Reshaping a nanobody against an MmcQ/YjbR family protein

The target is an MmcQ/YjbR family DNA-binding protein from Dialister, and the starting design is a 113-residue nanobody. Structures and outcomes alike are computed, with every effect on binding judged from predicted complexes and none measured.

Target sequence: MRYGDRPDFPWRKYPGYGVFRNHENKKWYGIIVAIPKNKLDGRKDGAVIEVINVKIPPEKGKKFCGTEGIYPAWHMNKKSWVSLILDDTLPDGQIMEFLDESYRLTQKKKSGSKQDTAPHTWIIPANPYYYDIISAFRKTDVVEWKQAGHIEKGDTVYMYMAAPYSAILYRCEAVEVDIPCRKEDKKRERYCMRIRRNKTYDRSFCPLSEMRKRGVPGVRGLRTITAELKRYLDEAK

Starting design: EVQLVESGGGVVQPGGSLRLSCVASRITFSNNFMAWYRQTPGNQRDWLATIMGFGGTMYADSVKGRFTVSRDNAKNTVYLQMNSLRPEDTALYYCRDEQDNYWGQGTLVTVSS

The predicted pose of the binder on its target:
């Protein structure tokens, strides 16, 4: 074992799943699974085989297509993982090269965010069919909104307006949080926040298509923002 | 940055049901294995259920038959449907991205008469 690791078997009733974790960050760099061969290669042989799924650089995913013994990953993201057959089809040295690269991919040092000391930035969806926020912001800069649990005072909150706008229309700041909401639904209490609009965008400036170019494919609930999209939104005059 | 946000916790009577949600905030949706854990004060987090990228599921014996994990990849959301709840199910419930080792902050479930 090159890294001193032994696989974990985290699911006792499912002993065919052995997981290799980077000790420092607990990320998976390999998982052994037993699967029917025909699920990998689309042929007729349904014999159960062992594979190891390993991470690959996403840009190299298609490079391995067509190599006997290497398949798009079973039950995992096929752009960033591949399945390697463990039946002598692949030389052990080749399997180890894949494991080494997978391990290195778990070591990637994202710049640890310094955002522990800075306000966070969020996107929330708004459906104009259910609440006319546009009319509300014509009357006042501050509105009350249902609070998503991670938003704190001082955080930036972009409002993505759903169809027919399908665009970010507002930049806001959370100016008050943890406000007990009125009990419109008697099943449980929810908290509200007050958000202050500090910027209005033209509806053509940041539609969903511009968001996708910058790594935000959609807004279905509270989410964080990419640095690229934040820069774009901050550049607006 | 990946962020997991649980919701749907609350107070329920024995025999009742709750549905928990976990929304993943990601630049690109990935089909990672997602899991639910729970924790009572002074104890380790207990694994409950795991859902694979394309819908295969695994359950701990303590919840098999009562809890159902599911996912909606288009919504970046994982669910835990909890039925036939017992006082012993009272805990803080966590969502986890198993592959990249991200945890949510948890949502409290209280089962009491």
């Amino acid at each position: 074992m090159r890294y001193g690791d032994r696989p974990d078997f985290p699911w006792r009733k499912y002993p065919g799943y052995g997981v290799f974790r980077n000790h420092e960050n607990k990320k998976w760099y390999g998982i052994i699974v037993a699967i029917p061969k025909n699920k990998l290669d689309g042929r007729k042989d349904g014999a159960v085989i062992e594979v190891i799924n390993v991470k690959i650089p996403p840009e190299k995913g298609k490079k391995f297509c067509g190599t006997e013994g290497i398949y798009p990953a079973w039950h995992m993201n096929k752009k960033s993982w591949v399945s390697l057959i463990l039946d002598d089809t692949l030389p052990d040295g080749q399997i180890m090269e894949f494991l080494d690269e997978s391990y290195r991919l778990t070591q990637k040092k994202k710049s640890g965010s310094k955002q522990d000391t800075a306000p966070h930035t969020w996107i929330i969806p708004a459906n104009p069919y259910y609440y006319d926020i546009i009319s509300a912001f014509r009357k006042t800069d501050v509105v009350e909104w249902k609070q998503a649990g991670h938003i704190e005072k001082g955080d930036t909150v972009y409002m993505y307006m759903a169809a027919p706008y399908s665009a970010i229309l507002y930049r806001c700041e959370a100016v008050e949080v943890d406000i007990p909401c009125r009990k419109e639904d008697k099943k449980r209490e929810r908290y509200c926040m007050r958000i202050r609009r500090n910027k209005t965008y033209d509806r053509s400036f940041c539609p969903l298509s511009e968001m996708r170019k910058r790594g935000v494919p959609g807004v279905r609930g509270l989410r964080t923002i990419t640095a690229e999209l934040k820069r774009y939104l901050d550049e607006a005059k | 940055e990946v962020q997991l946000v649980e919701s749907g916790g609350g107070v329920v009577q024995p025999g009742g049901s709750l549905r928990l949600s976990c929304v993943a905030s990601r630049i690109t949706f990935s089909n990672n294995f997602m899991a639910w854990y729970r924790q009572t004060p002074g104890n380790q987090r207990d694994w409950l259920a795991t859902i694979m990228g394309f819908g295969g599921t695994m359950y701990a014996d303590s919840v098999k038959g009562r809890f159902t994990v599911s996912r909606d990849n288009a919504k970046n959301t994982v669910y835990l449907q909890m039925n036939s709840l017992r006082p012993e199910d009272t805990a803080l419930y966590y969502c986890r991205d198993e592959q990249d080792n991200y945890w949510g902050q948890g949502t409290l479930v209280t089962v009491s008469s």

Numbering is sequential along each chain. The binder's Phe33, in CDR1, sits against target Trp11, Trp28, Ile31 and His75. Binder Trp47 and Thr50 also meet target Trp11, while Met52 and Met58 in CDR2 reach Tyr17. In CDR3, Glu98 forms a salt bridge with target Arg21, Gln99 pairs its backbone with that of Trp28, and Asn101 lies beside Asn25 and Lys26. This design is the first running best, and all replacements are in the binder.

1. Problem: How do Gln99Pro and Asp100Glu affect recognition of the target? Solution: Predicted recognition improves. In CDR3, Pro99 keeps glutamine's backbone hydrogen bond to target Trp28 and its contacts with Trp28 and Met76. Asp100 only grazes target Lys27 and Lys55, whereas the longer Glu100 forms salt bridges with both. Better reach and a stiffer loop may each help, though the pose also shifts and neither replacement is tested alone. Both are carried forward.

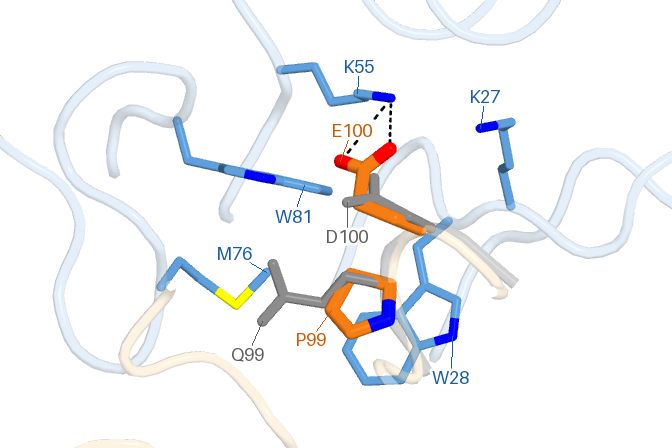
Gln99Pro and Asp100Glu near target Lys27, Trp28, Lys55 and Met76, with old side chains gray, new ones orange and target residues blue. Only one of the repeated predictions is pictured each time, with dashes for its possible hydrogen bonds; only those that persist from model to model count as bonds in the text.

2. Problem: Would a variant with Thr28Asp and Met52Phe bind less well than the running best? Solution: Yes, it is predicted to bind less well. In CDR1, Asp28 gives up threonine's hydrogen bond to target Lys79. Phe52 keeps target Tyr14 but exchanges His75 for Trp11, and in the shifted pose binder Trp47 leaves Trp11. The lost contacts may outweigh the new ones, and the pair is set aside.

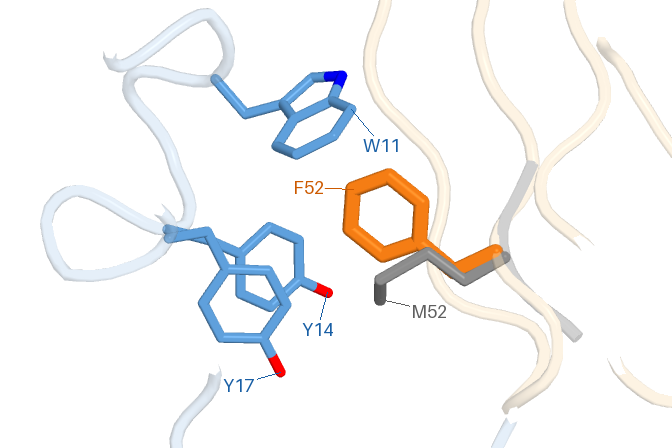
Met52Phe beside target Trp11, Tyr14 and Tyr17, with the old binder laid onto the new pose.

3. Problem: Do Thr57Ile and Pro99Leu undermine what the running best does well? Solution: Yes, predicted binding falls sharply. In the running best, Thr57 in CDR2 makes a backbone hydrogen bond to target Lys13, and Pro99 nestles against Trp28 and Met76. Leucine may loosen or crowd CDR3, but the variant cannot be placed reliably, so its contacts are unknown. Neither replacement stays.

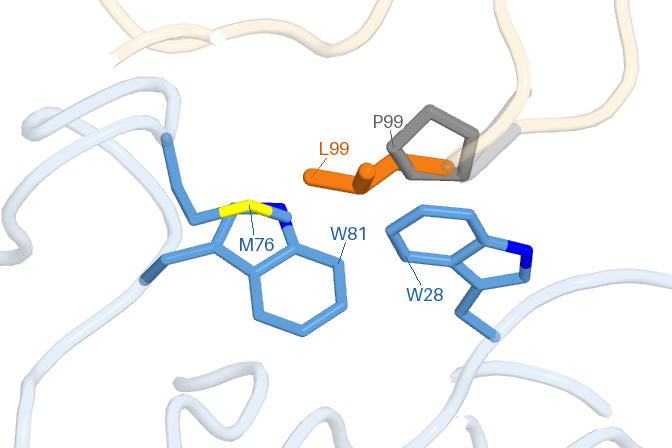
Pro99Leu overlaid on the earlier pose, near target Trp28, Met76 and Trp81.

4. Problem: Is it true that Thr50Ala, Pro99Ser and Glu100Pro would leave binding unaffected? Solution: No, a steep drop is predicted, and the set is discarded. Alanine offers target Trp11 less surface, and serine lacks the ring that meets Trp28. Proline at 100 cannot form glutamate's salt bridges with target Lys27 and Lys55. Any of these could matter, and no dependable pose emerges to tell them apart.

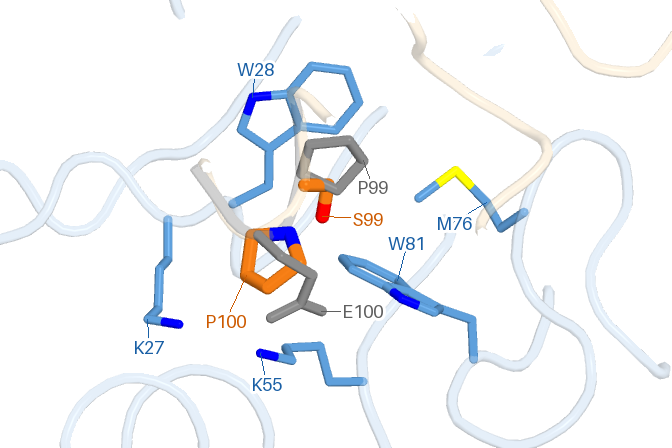
Pro99Ser and Glu100Pro overlaid on the earlier pose, near target Lys27, Trp28 and Lys55.

5. Problem: What do Asn32Met, Gly53Asn and Arg96Thr do to recognition? Solution: Predicted recognition suffers badly. In the running best, Asn32 touches target Met76, Gly53 skims His75, and Arg96 lies near the like-charged Arg21. Removing that repulsion sounds helpful, while adding bulk at 32 and 53 could crowd the target loop. The variant's placement is too uncertain to check either idea, and it is dropped.

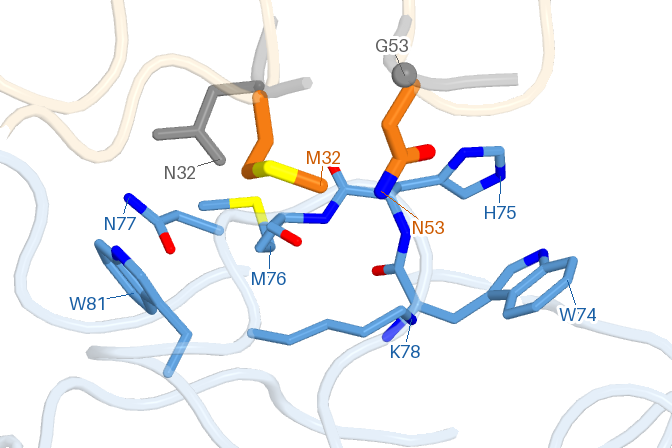
Asn32Met and Gly53Asn overlaid on the earlier pose, near target His75, Met76 and Asn77.

6. Problem: Would a variant with Thr28Asp, Met52Phe and Met58Asp bind less well than the running best? Solution: No, it is predicted to bind better. Met58 lies against target Trp11 and Tyr14, whereas Asp58 touches Trp11 and Lys13 and hydrogen-bonds to the backbone of Arg12 and Lys13. As the pose shifts, Phe52 settles among target Trp11, Tyr14 and Tyr17, and Asp28 makes no lasting contact. Only Met58Asp separates this variant from trial 2, so it makes the difference in this setting, probably by anchoring the target loop. All three are carried forward.

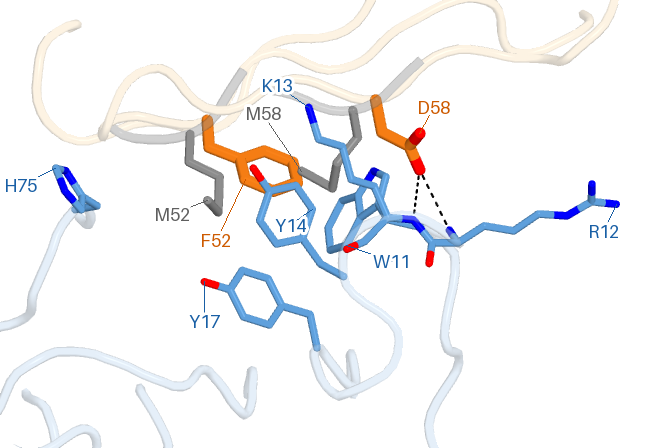
Met58Asp and Met52Phe beside target Trp11, Arg12, Lys13, Tyr14 and Tyr17.

7. Problem: Do Phe33Gln, Pro99Ile and Glu100Leu weaken the running best's hold on the target? Solution: Yes, the predicted hold is far weaker. Glutamine puts a polar group where Phe33 meets target Trp11, Trp28, Ile31 and Met76. Isoleucine removes the proline beside target Trp28, and leucine cannot pair with Lys27 or Lys55. With no trustworthy pose, the cost cannot be divided among them, and none is kept.

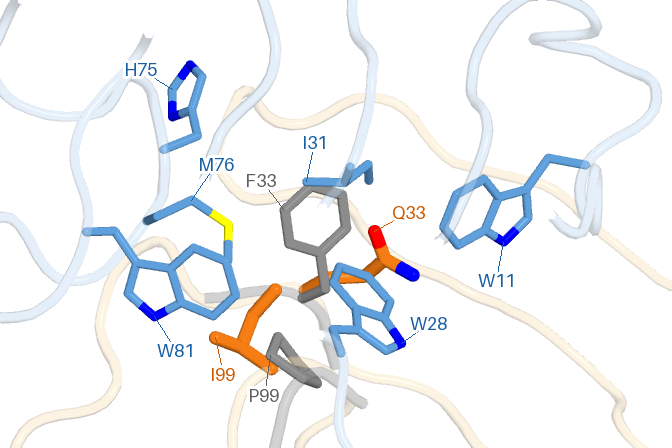
Phe33Gln and Pro99Ile overlaid on the earlier pose, near target Trp11, Trp28, Ile31 and Met76.

8. Problem: Would binding be unaffected by Phe33Met, Thr50Phe and Glu100Asp? Solution: No, predicted binding drops greatly. Met33 loses target Trp11 and picks up His75. Phe50 still touches target Trp11, without threonine's hydrogen bond, and the shorter Asp100 keeps the salt bridge to Lys55 but loses Lys27. The pose shifts, perhaps to accommodate the large ring at 50, and the running best stands.

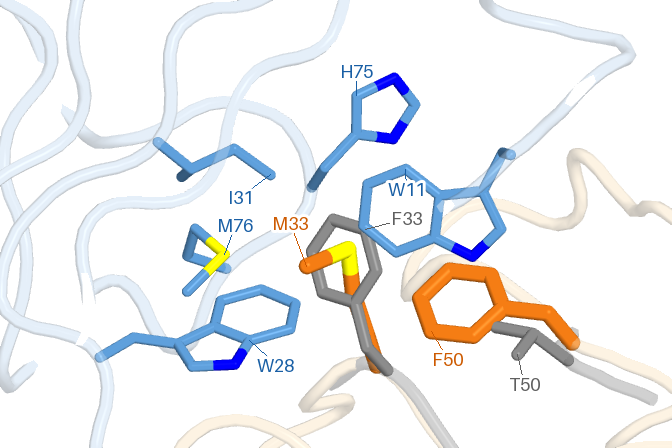
Phe33Met and Thr50Phe beside target Trp11, Trp28, Ile31, His75 and Met76.

9. Problem: How does recognition respond to Asn31Ala and Pro99Lys? Solution: It is predicted to suffer severely, so both are left behind. Binder Asn31 rests against target His75 and Met76 and shares a backbone hydrogen bond with Asn77. Alanine could keep that bond but offers less surface, while lysine brings a charge toward nonpolar target Trp28 and Met76. These explanations are tentative because the variant has no reliable placement.

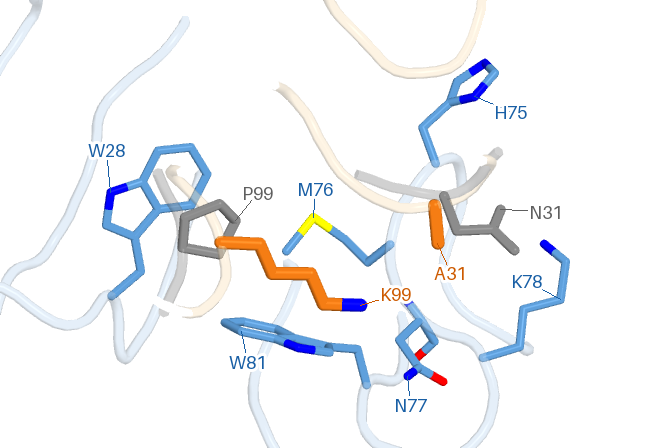
Pro99Lys and Asn31Ala overlaid on the earlier pose, near target Trp28, His75, Met76 and Asn77.

10. Problem: Would the Phe52Asp variant bind less well than the running best? Solution: Yes, far less well in the prediction. Asp52 hydrogen-bonds to target His75 but abandons Trp11, Tyr14 and Tyr17, and binder Phe54 loses Tyr14 as the pose moves. This lone replacement suggests that a small charged group is a poor substitute for a nonpolar ring in the aromatic cluster. Phe52 stays.

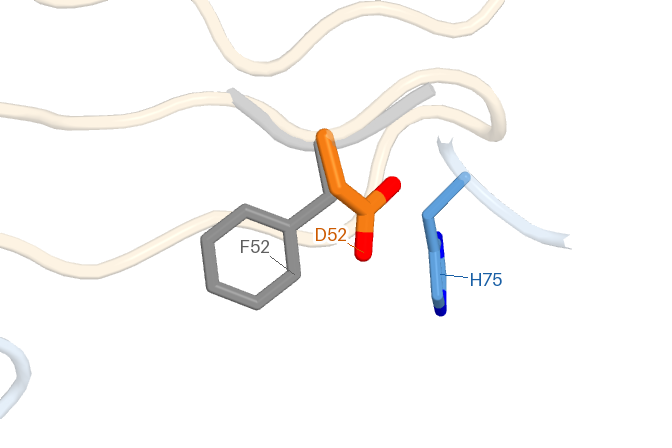
Phe52Asp beside target His75, with the old binder laid onto the new pose.

11. Problem: Do Gly56Val, Arg96Lys and Tyr102Phe undercut the running best? Solution: Yes, predicted binding declines. Val56 makes fuller contact with target Tyr14, and Lys96 no longer sits close to Arg21. Phe102 loses tyrosine's faint contacts with target Lys27, Ser113 and Lys114. The cost may lie in the shifted pose, where binder Asn31 loses target Met76 and Asn77, and binder Phe54 leaves Tyr14. The set is not kept.

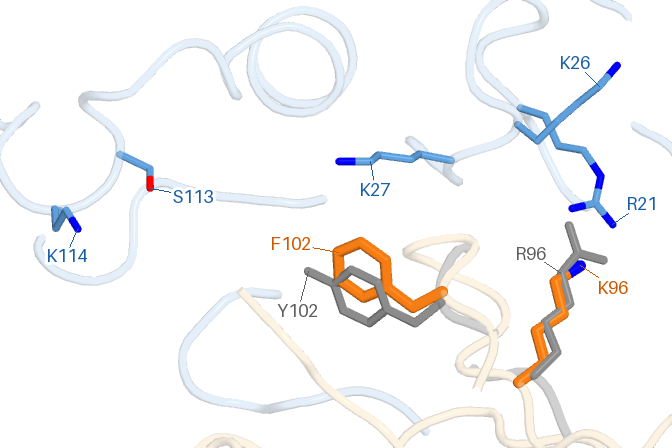
Arg96Lys and Tyr102Phe with target Arg21, Lys27, Ser113 and Lys114.

12. Problem: Is it true that Phe52Trp, Pro99Val and Asn101Gln would make no difference to binding? Solution: No, a large loss is predicted. Tryptophan may overfill the space among target Trp11, Tyr14 and Tyr17, and valine may loosen CDR3 beside Trp28. Glutamine could overshoot Asn101's hydrogen bond to the backbone of target Asn25. No credible pose is available to test these ideas, and all three are dropped.

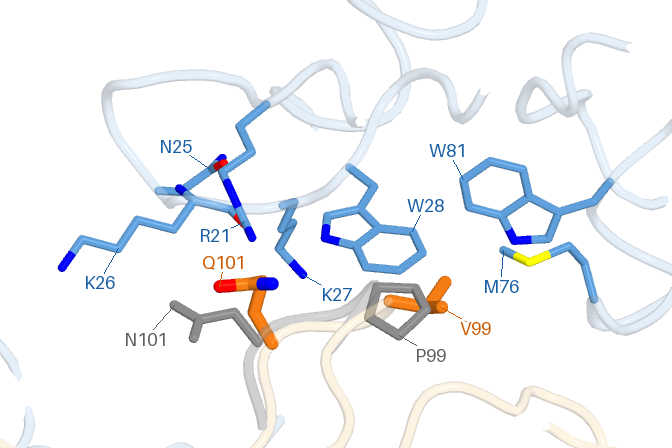
Asn101Gln and Pro99Val overlaid on the earlier pose, near target Asn25, Lys26 and Trp28.

13. Problem: What is the effect of Phe54Tyr, Asp58Tyr and Glu98Met on recognition? Solution: Predicted recognition is far poorer. Tyr54 keeps target His75 but loses Tyr14 and Tyr17. Tyr58 hydrogen-bonds to target Arg12 but gives up aspartate's grip on the Arg12 and Lys13 backbone. Met98 adds contact with target Trp11 while losing the backbone hydrogen bond to Trp28. The extra bulk apparently fails to repay these losses, and the running best remains.

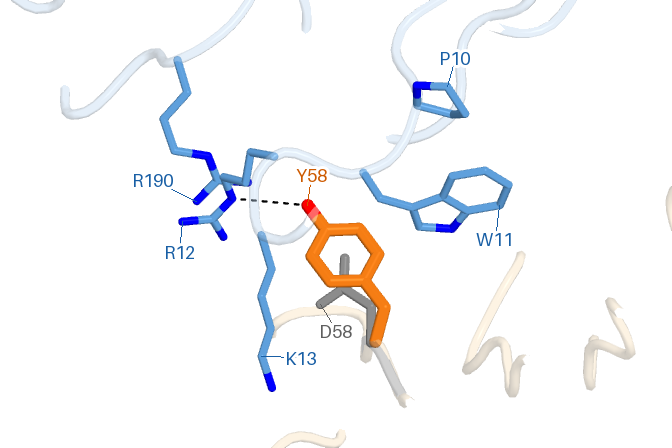
Asp58Tyr near target Trp11, Arg12 and Lys13, with the old binder laid onto the new pose.

14. Problem: Would a variant with Asn31Val, Asn32Tyr and Pro99Tyr bind less well than the running best? Solution: Yes, it is expected to bind much less well. Binder Asn31 and Asn32 border the target loop around His75, and Pro99 meets target Trp28 and Met76. New aromatic rings could crowd this area, but the variant's position is unresolved and the cause remains open. None is carried forward.

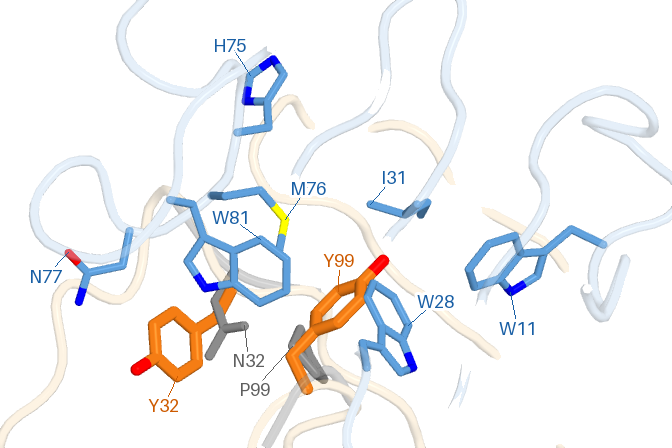
Pro99Tyr and Asn32Tyr overlaid on the earlier pose, near target Trp28, His75 and Met76.

15. Problem: Does Thr50Ile undermine what the running best does well? Solution: No, it is predicted to build on it. Ile50 gives up threonine's hydrogen bond to target Trp11 but stays against that residue, and binder Glu98 regains its salt bridge with target Arg21. A medium-sized nonpolar side chain seems to suit the tryptophan ring better than a hydroxyl does. Ile50 is carried forward.

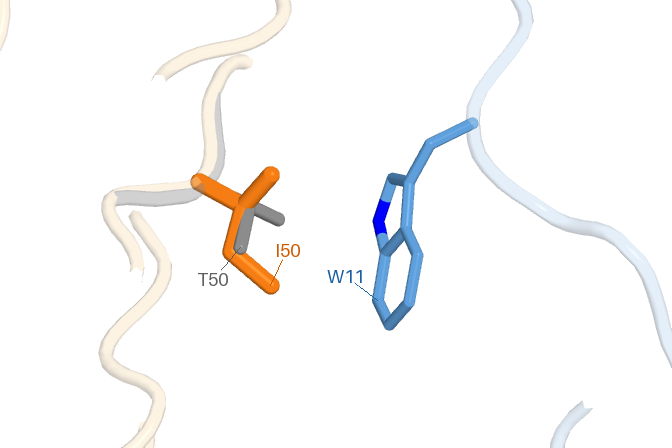
Thr50Ile beside target Trp11, with the old binder laid onto the new pose.

16. Problem: Is it true that Phe54Tyr would leave binding unaffected? Solution: Yes, predicted binding is essentially unchanged. Tyr54 keeps target His75 and trades Tyr14 and Tyr17 for Trp74, while binder Phe33 gains Trp11 in a shifted pose. This even exchange suggests that the other replacements drive the loss in trial 13, although position 50 now differs. Phe54 is retained.

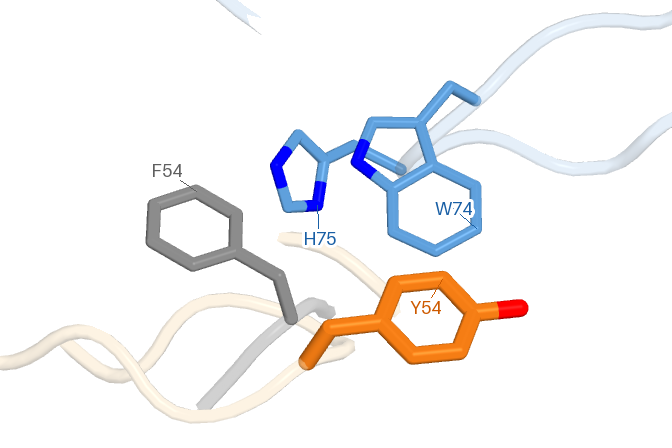
Phe54Tyr beside target Trp74 and His75, with the old binder laid onto the new pose.

17. Problem: How do Thr57Val and Asp58Ser affect recognition? Solution: Predicted recognition suffers. Val57 gains a backbone hydrogen bond to target Lys13 as the pose shifts, but Ser58 keeps only Trp11, losing aspartate's bonds to the Arg12 and Lys13 backbone. This fits the anchoring role inferred for Asp58, though the two replacements are not separated. Neither is kept.

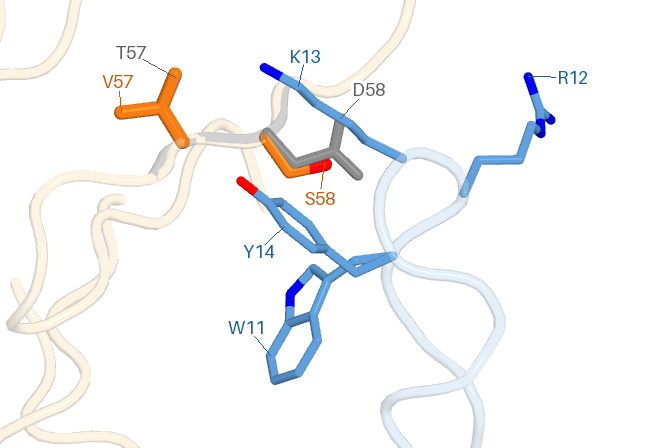
Asp58Ser and Thr57Val near target Trp11, Arg12, Lys13 and Tyr14, with the old binder laid onto the new pose.

The overall best is the design from trial 15, carrying Thr28Asp, Thr50Ile, Met52Phe, Met58Asp, Gln99Pro and Asp100Glu. It is predicted to bind far better than the start, with moderate confidence in the modelled interface.

Final design: EVQLVESGGGVVQPGGSLRLSCVASRIDFSNNFMAWYRQTPGNQRDWLAIIFGFGGTDYADSVKGRFTVSRDNAKNTVYLQMNSLRPEDTALYYCRDEPENYWGQGTLVTVSS

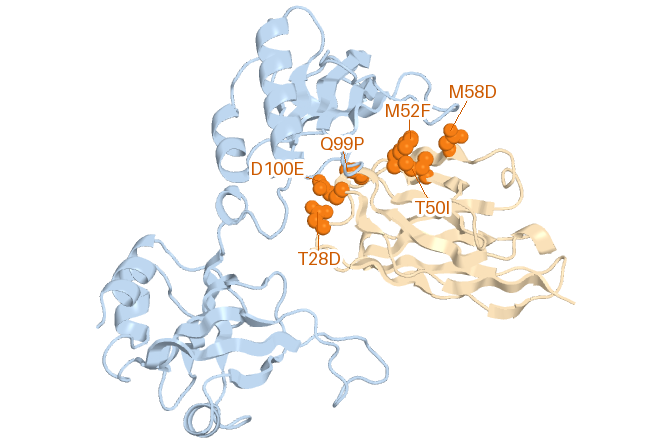
The whole final complex, with the target pale blue, the binder pale orange and the side chains that differ from the start as orange spheres.

The predictions favor a nonpolar center with well-placed acidic side chains around it. Target Trp11, Tyr14 and Tyr17 suit isoleucine at binder position 50 and phenylalanine at 52, supported by Trp47, while 54 accepts phenylalanine or tyrosine. Target Trp28, Ile31 and Met76 are covered by binder Phe33, with Pro99 alongside. Around this center, the favored design uses Asp58 to hold the backbone of target Arg12 and Lys13, Glu98 to pair with Arg21, and Glu100 to reach both Lys27 and Lys55.

The clearest thing to avoid, on these predictions, is aspartate at binder position 52. Variants that give up Phe33, Asp58 or Glu100 also fare worse, and every variant that replaces Pro99 loses a reliable pose. Those changes always come with others, so the models favor keeping these residues without establishing that any one is indispensable.